The target is a GGDEF domain-containing protein from Pseudomonadota.

Target sequence: MSQATIELCEKFLYTLEWLLAVTKRYTSQVHFGLVHINFSNPRLLGDTYGAQEATHKLDQILINLQAAFRKTDLVARDGVDFWVLVPFTPTDEILADKIREIIAIASQSSLEIVERDISIFSLPFCVPELNQDYTAAEFLAYLKKNHVRLASHKIVLPPVTS

Starting nanobody, numbered sequentially along its chain like the target: EVQLVESGGGLVQPGGSLRLSCAASDYTISRYPMGWYRQAPGKGREFVAAISVLGKTEYADSVKGRFTISRDNSKNTVYLQMNSLRAEDTAVYYCAARKIMGDEPDYWGQGTQVTVSS

All structures here are computed, and the binding outcomes are predicted from them rather than measured.

The first mutant, R98K with I100Q, is modelled as a far weaker binder than the starting design. In the binder's CDR3 loop, I100 originally rests against target A68 and I102 and shares a backbone hydrogen bond with A68. Binder R98 lies near the like-charged target K98, and lysine keeps that charge. The mutant has no reliable placement on the target, possibly because polar glutamine suits a nonpolar patch poorly. The starting design remains the template, the best so far, on which each mutant is built.

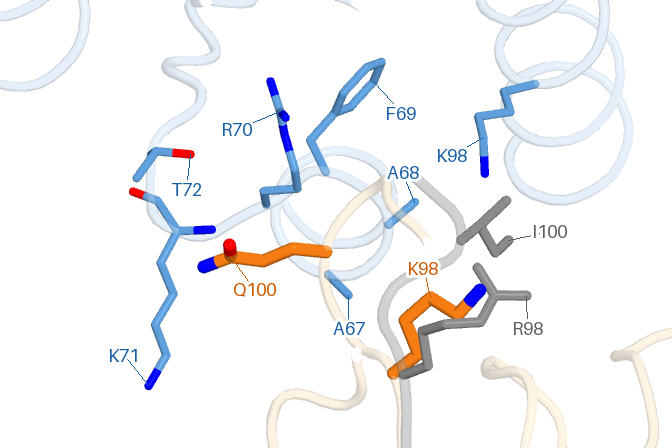
I100Q and R98K laid onto the earlier pose, with old side chains gray, new ones orange and target residues, including A68 and K98, blue. The close-ups each come from a single predicted structure, whose polar contacts are dashed; a bond that most other predictions lack is treated as absent in the text.

R31K, Y32E and I100V give much weaker predicted binding than the template. Binder R31 and Y32, in CDR1, both lean on target A67. The changes replace an aromatic ring with an acid and trim the side chain facing target A68 and I102, but no dependable complex emerges to show which matters.

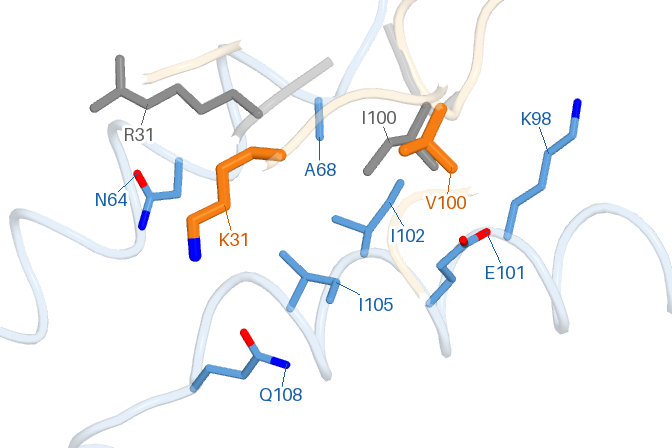
I100V and R31K with target N64, A68 and I102.

Relative to the template, S30K with K99R is predicted to favor complex formation. Binder S30 has no consistent contact, while K30 grazes target I105. R99 keeps the lysine's hydrogen bonds to the backbone of target Q66 and F69. Target K98 loses both its like-charge encounter with binder R98 and its hydrogen bond to the backbone of binder I100. Neither change can be credited alone, and both enter the template.

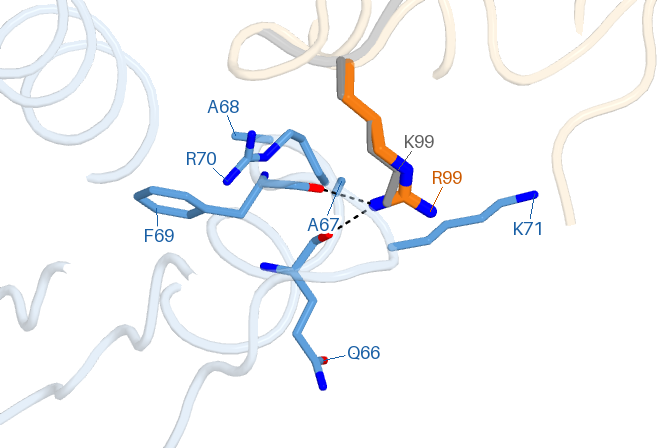
K99R with target Q66, F69 and R70.

R31M, M101L and D106W mark a large predicted regression. In the template, R31 hydrogen-bonds to target N64, D106 brushes target K71, and M101 nestles among target F69, R70, L95, K98 and I102. Branched leucine may fit there less well than flexible methionine, though the mutant's contacts are unresolved.

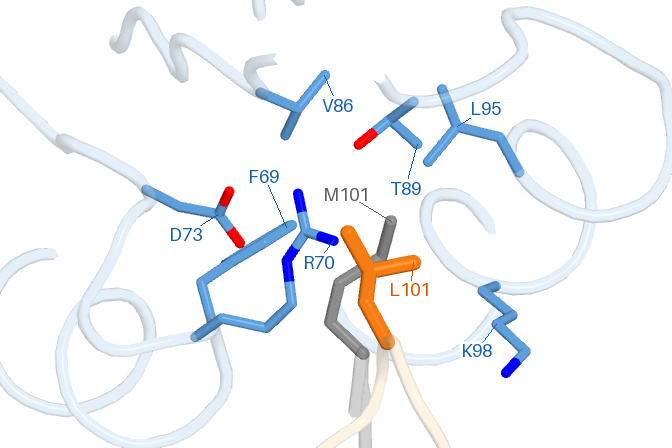
M101L with target F69, L95 and K98.

Modelled with the target, the R31V, L54I and G102D mutant appears to be a stronger binder. V31 rests against target N64 where arginine made a hydrogen bond, and I54 touches target I105 more lightly than leucine did. D102 settles against target R70, which glycine only skimmed, and their opposite charges may help. Binder V53 also gains contact with target E101. All three changes are carried forward.

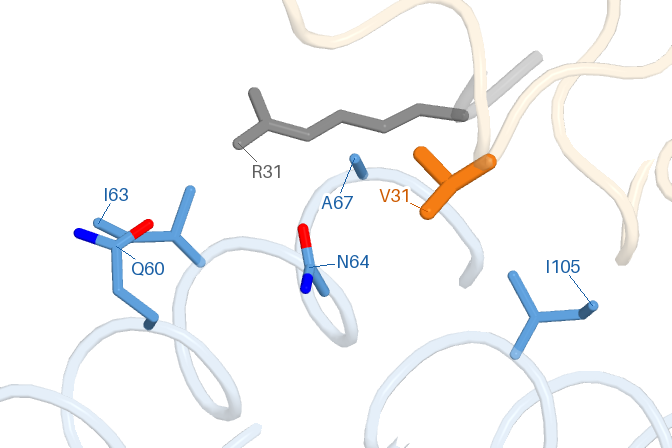
R31V with target N64, A67 and I105.

Against the new template, I100Y with D103G is computed to bind far more weakly. Binder D103 only grazes target K98, whereas I100 fits against target A68 and I102. Tyrosine may be too bulky for that spot, but there is no trustworthy pose to confirm it.

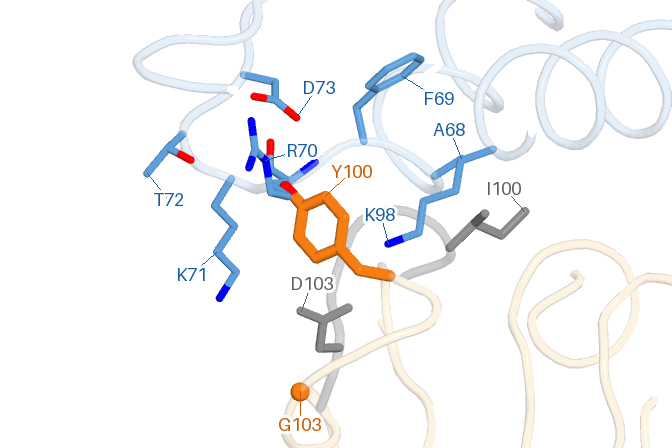
I100Y and D103G laid onto the earlier pose, with target A68, R70 and K98.

R99G, I100P and D102V are predicted to strongly disfavor complex formation. The mutant finds no settled position, and chemistry suggests why. Glycine removes the arginine that bonds to the backbone of target Q66, A67 and F69. Proline lacks an amide hydrogen and could disrupt backbone pairing with target A68, while valine removes the charge beside target R70.

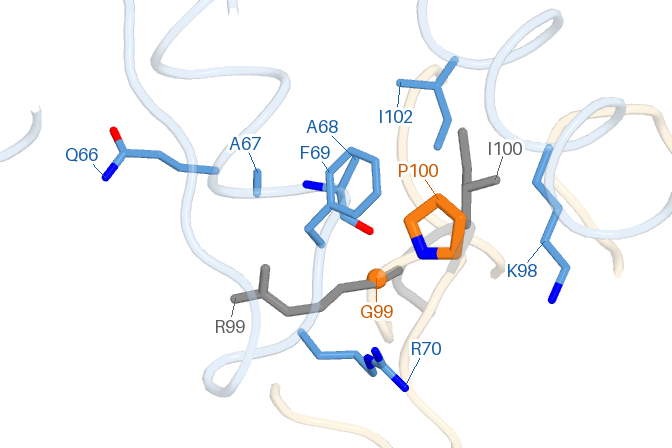
I100P and R99G with target Q66, A68 and F69.

Y32S, I54V and R99S are a predicted step back from the template. S32 hydrogen-bonds to the backbone of target A67, where tyrosine packed, and V54 loses a light touch on target I105. S99 bonds to the backbone of target A68 in place of arginine's wider network, while binder I100 loses its bond and packing there. The new hydrogen bonds apparently do not repay these losses.

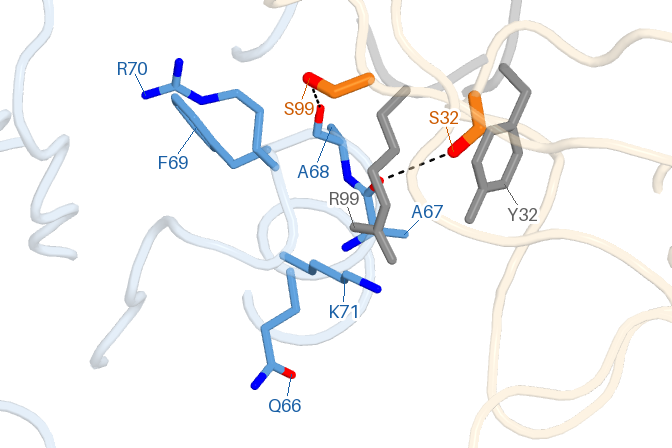
R99S and Y32S with target A67, A68 and F69.

The R99D, M101F and D102G mutant looks like a much weaker binder when modelled. Aspartate cannot donate arginine's hydrogen bonds to the target backbone, phenylalanine is more rigid than the methionine beside target L95, and glycine offers target R70 no side chain. Any of these could contribute, and the bound arrangement is uncertain.

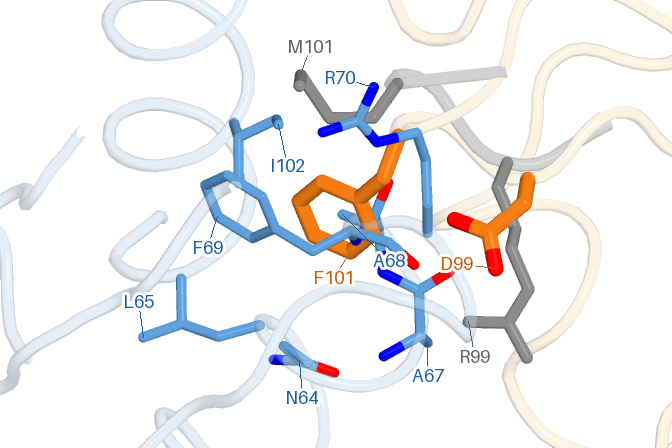
M101F and R99D laid onto the earlier pose, with target A68, F69 and R70.

V53F, D102Y and Y107R come out far below the template in predicted affinity. Binder V53, in CDR2, normally meets target E101 and I105, while D102 meets target R70 and Y107 brushes target K71. The changes add bulk and make the binder more positive near basic target residues. Both are plausible costs, although no convincing complex is available to inspect.

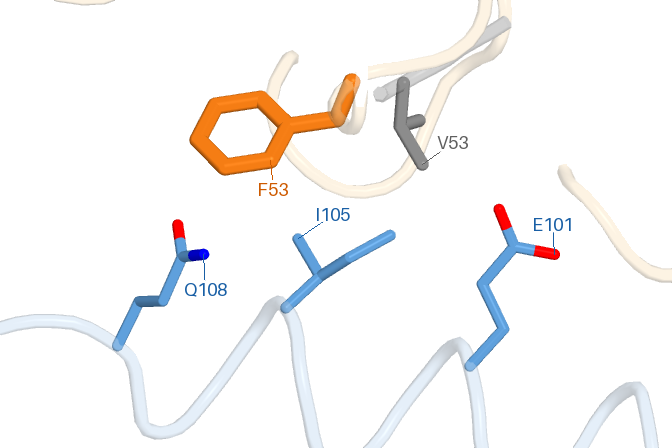
V53F with target E101, I105 and Q108.

Relative to the template, R99M, I100Q and M101L are expected to hinder complex formation greatly. They replace the CDR3 stretch that grips target Q66 through R70, and the mutant cannot be placed reliably. Losing arginine's hydrogen-bond donors while altering both nonpolar neighbors is a likely cause.

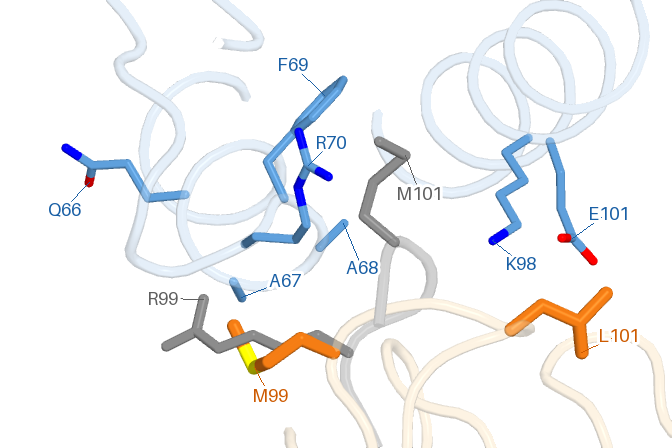
M101L and R99M laid onto the earlier pose, with target Q66, F69 and K98.

V31I with R99H is a steep computed regression. I31 trades valine's contact with target N64 for target A67 and I105. H99 touches target F69 and keeps the hydrogen bond to the backbone of A67, but loses those to Q66 and F69. Histidine may be too short to span this stretch as arginine does.

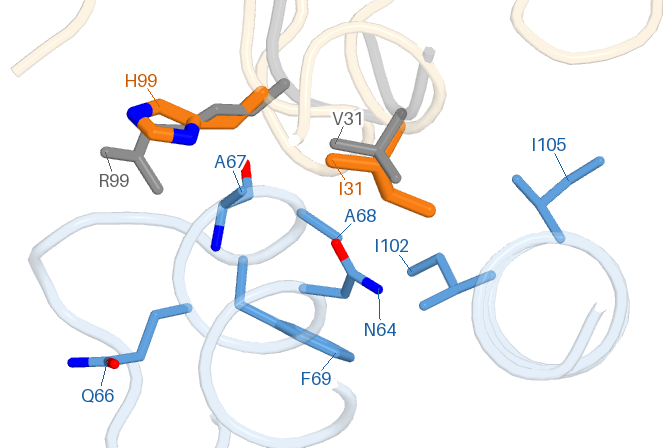
R99H and V31I with target Q66, A67, F69 and I105.

In its modelled complex, the V53Y, I54V and D102E mutant seems a weaker binder. Y53 keeps target I105 and hydrogen-bonds to Q108, but gives up E101. V54 slips off target I105, while E102 stays against target R70. Binder V31 and I100 also lose packing on target N64 and A68, respectively, so the added bond may come at the expense of overall fit.

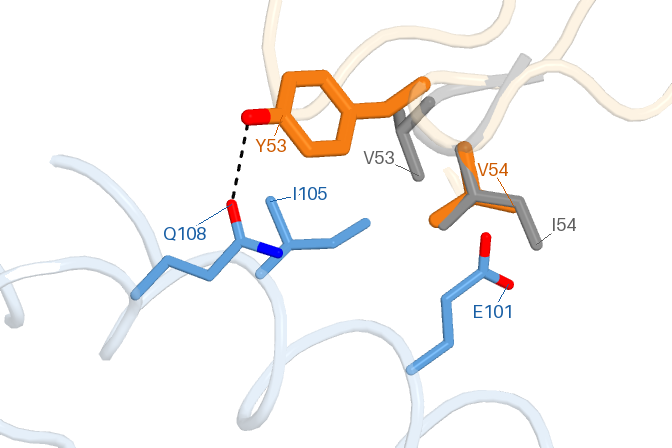
V53Y and I54V with target E101, I105 and Q108.

Versus the template, Y32F, R99W and M101F give far weaker predicted binding. The binder loses a hydroxyl near target A67, and large rings replace both the arginine along the target backbone and the methionine beside target L95. Crowding is possible, but the pose is too uncertain to tell.

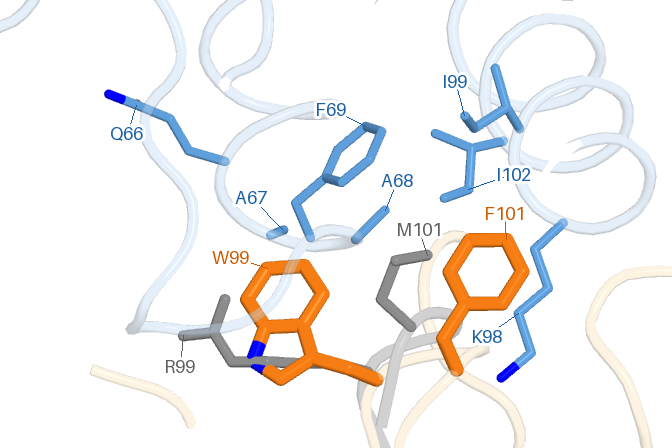
M101F and R99W with target A68, F69 and K98.

V31I, V53I and I100V are predicted to promote complex formation relative to the template. I31 leaves target N64 for the nonpolar helix face of I102, I105 and A106. I53 adds target I102 to its contacts. V100 retains the backbone bond to target A68 and lies against A68, K98 and I102, although binder M101 loses contact with I102. The gain may reflect better joint packing on this helix. V31I and I100V each appeared in a poorer mutant earlier, so a losing combination need not condemn its parts. All three changes join the template.

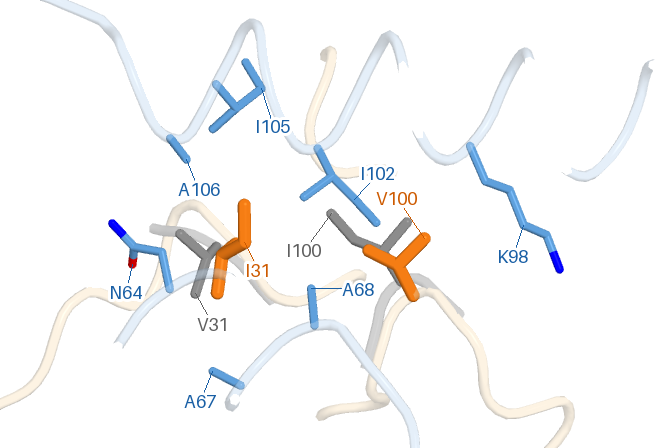
I100V and V31I with target A68, I102, I105 and A106.

I31T, R99W and V100Y amount to a large predicted setback. The binder shifts, and T31 loses target I105 and A106. W99 packs broadly but forfeits the backbone bonds to target Q66 and F69, while Y100 leaves target A68 for P90, I94, L95 and K98. A new salt bridge from binder D103 to target R70 apparently cannot offset the lost backbone bonds and packing.

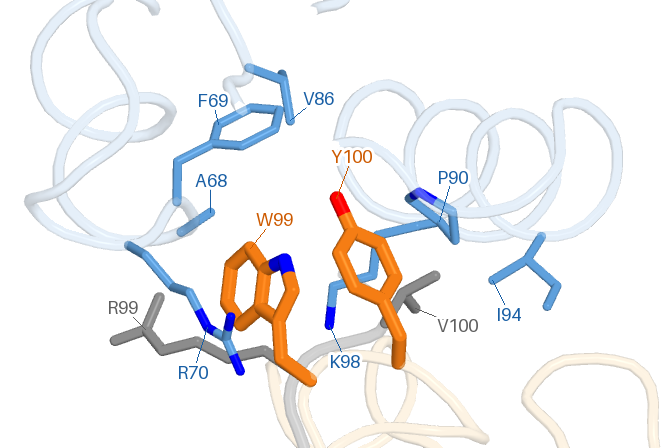
R99W and V100Y with target F69, P90 and K98, the old binder laid onto the new pose.

The I31E and Y32F mutant is modelled as a far weaker binder. E31 abandons target I102, I105 and A106 for N64, and F32 only skims target A67, where tyrosine sat firmly. Binder R99 regains a bond to the backbone of target A67, but this seems insufficient. A charged side chain probably suits the nonpolar helix face poorly, though the lost hydroxyl may also matter.

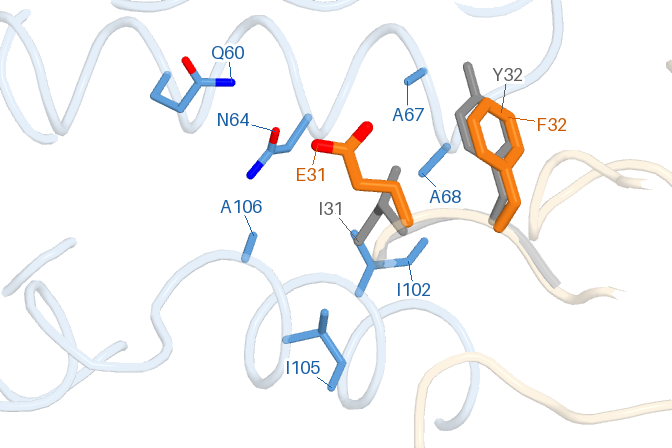
I31E and Y32F with target N64, A67 and I105.

The best design carries S30K, R31I, V53I, L54I, K99R, I100V and G102D, and is predicted to bind far better than the start.

Final sequence: EVQLVESGGGLVQPGGSLRLSCAASDYTIKIYPMGWYRQAPGKGREFVAAISIIGKTEYADSVKGRFTISRDNSKNTVYLQMNSLRAEDTAVYYCAARRVMDDEPDYWGQGTQVTVSS

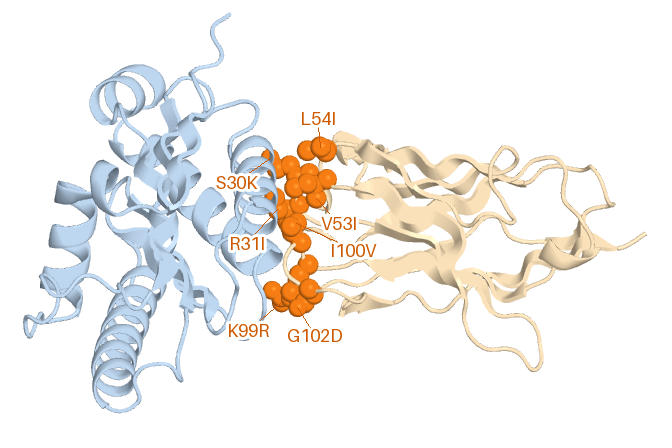
The final complex, with the target pale blue, the binder pale orange and side chains that differ from the start as orange spheres.

The predictions favor a binder whose CDR3 hydrogen-bonds to the target backbone from Q66 to F69. That means a long donor, arginine, at binder position 99, a compact nonpolar valine or isoleucine at 100, and methionine at 101 reaching toward target L95. The backbones of binder residues 100 and 101 both pair with target A68. Aspartate at binder position 102 is compatible with nearby target R70.

They also favor isoleucines at binder positions 31, 53 and 54 to cover the target helix around I102 and I105, with lysine at 30 beside target I105 and tyrosine at 32 against target A67. They disfavor replacing binder R99 or M101, putting glutamine, proline or tyrosine at 100, placing acids at 31 or 32, and adding aromatic rings at 53. Because every mutant combines changes, these preferences are inferences about positions working together.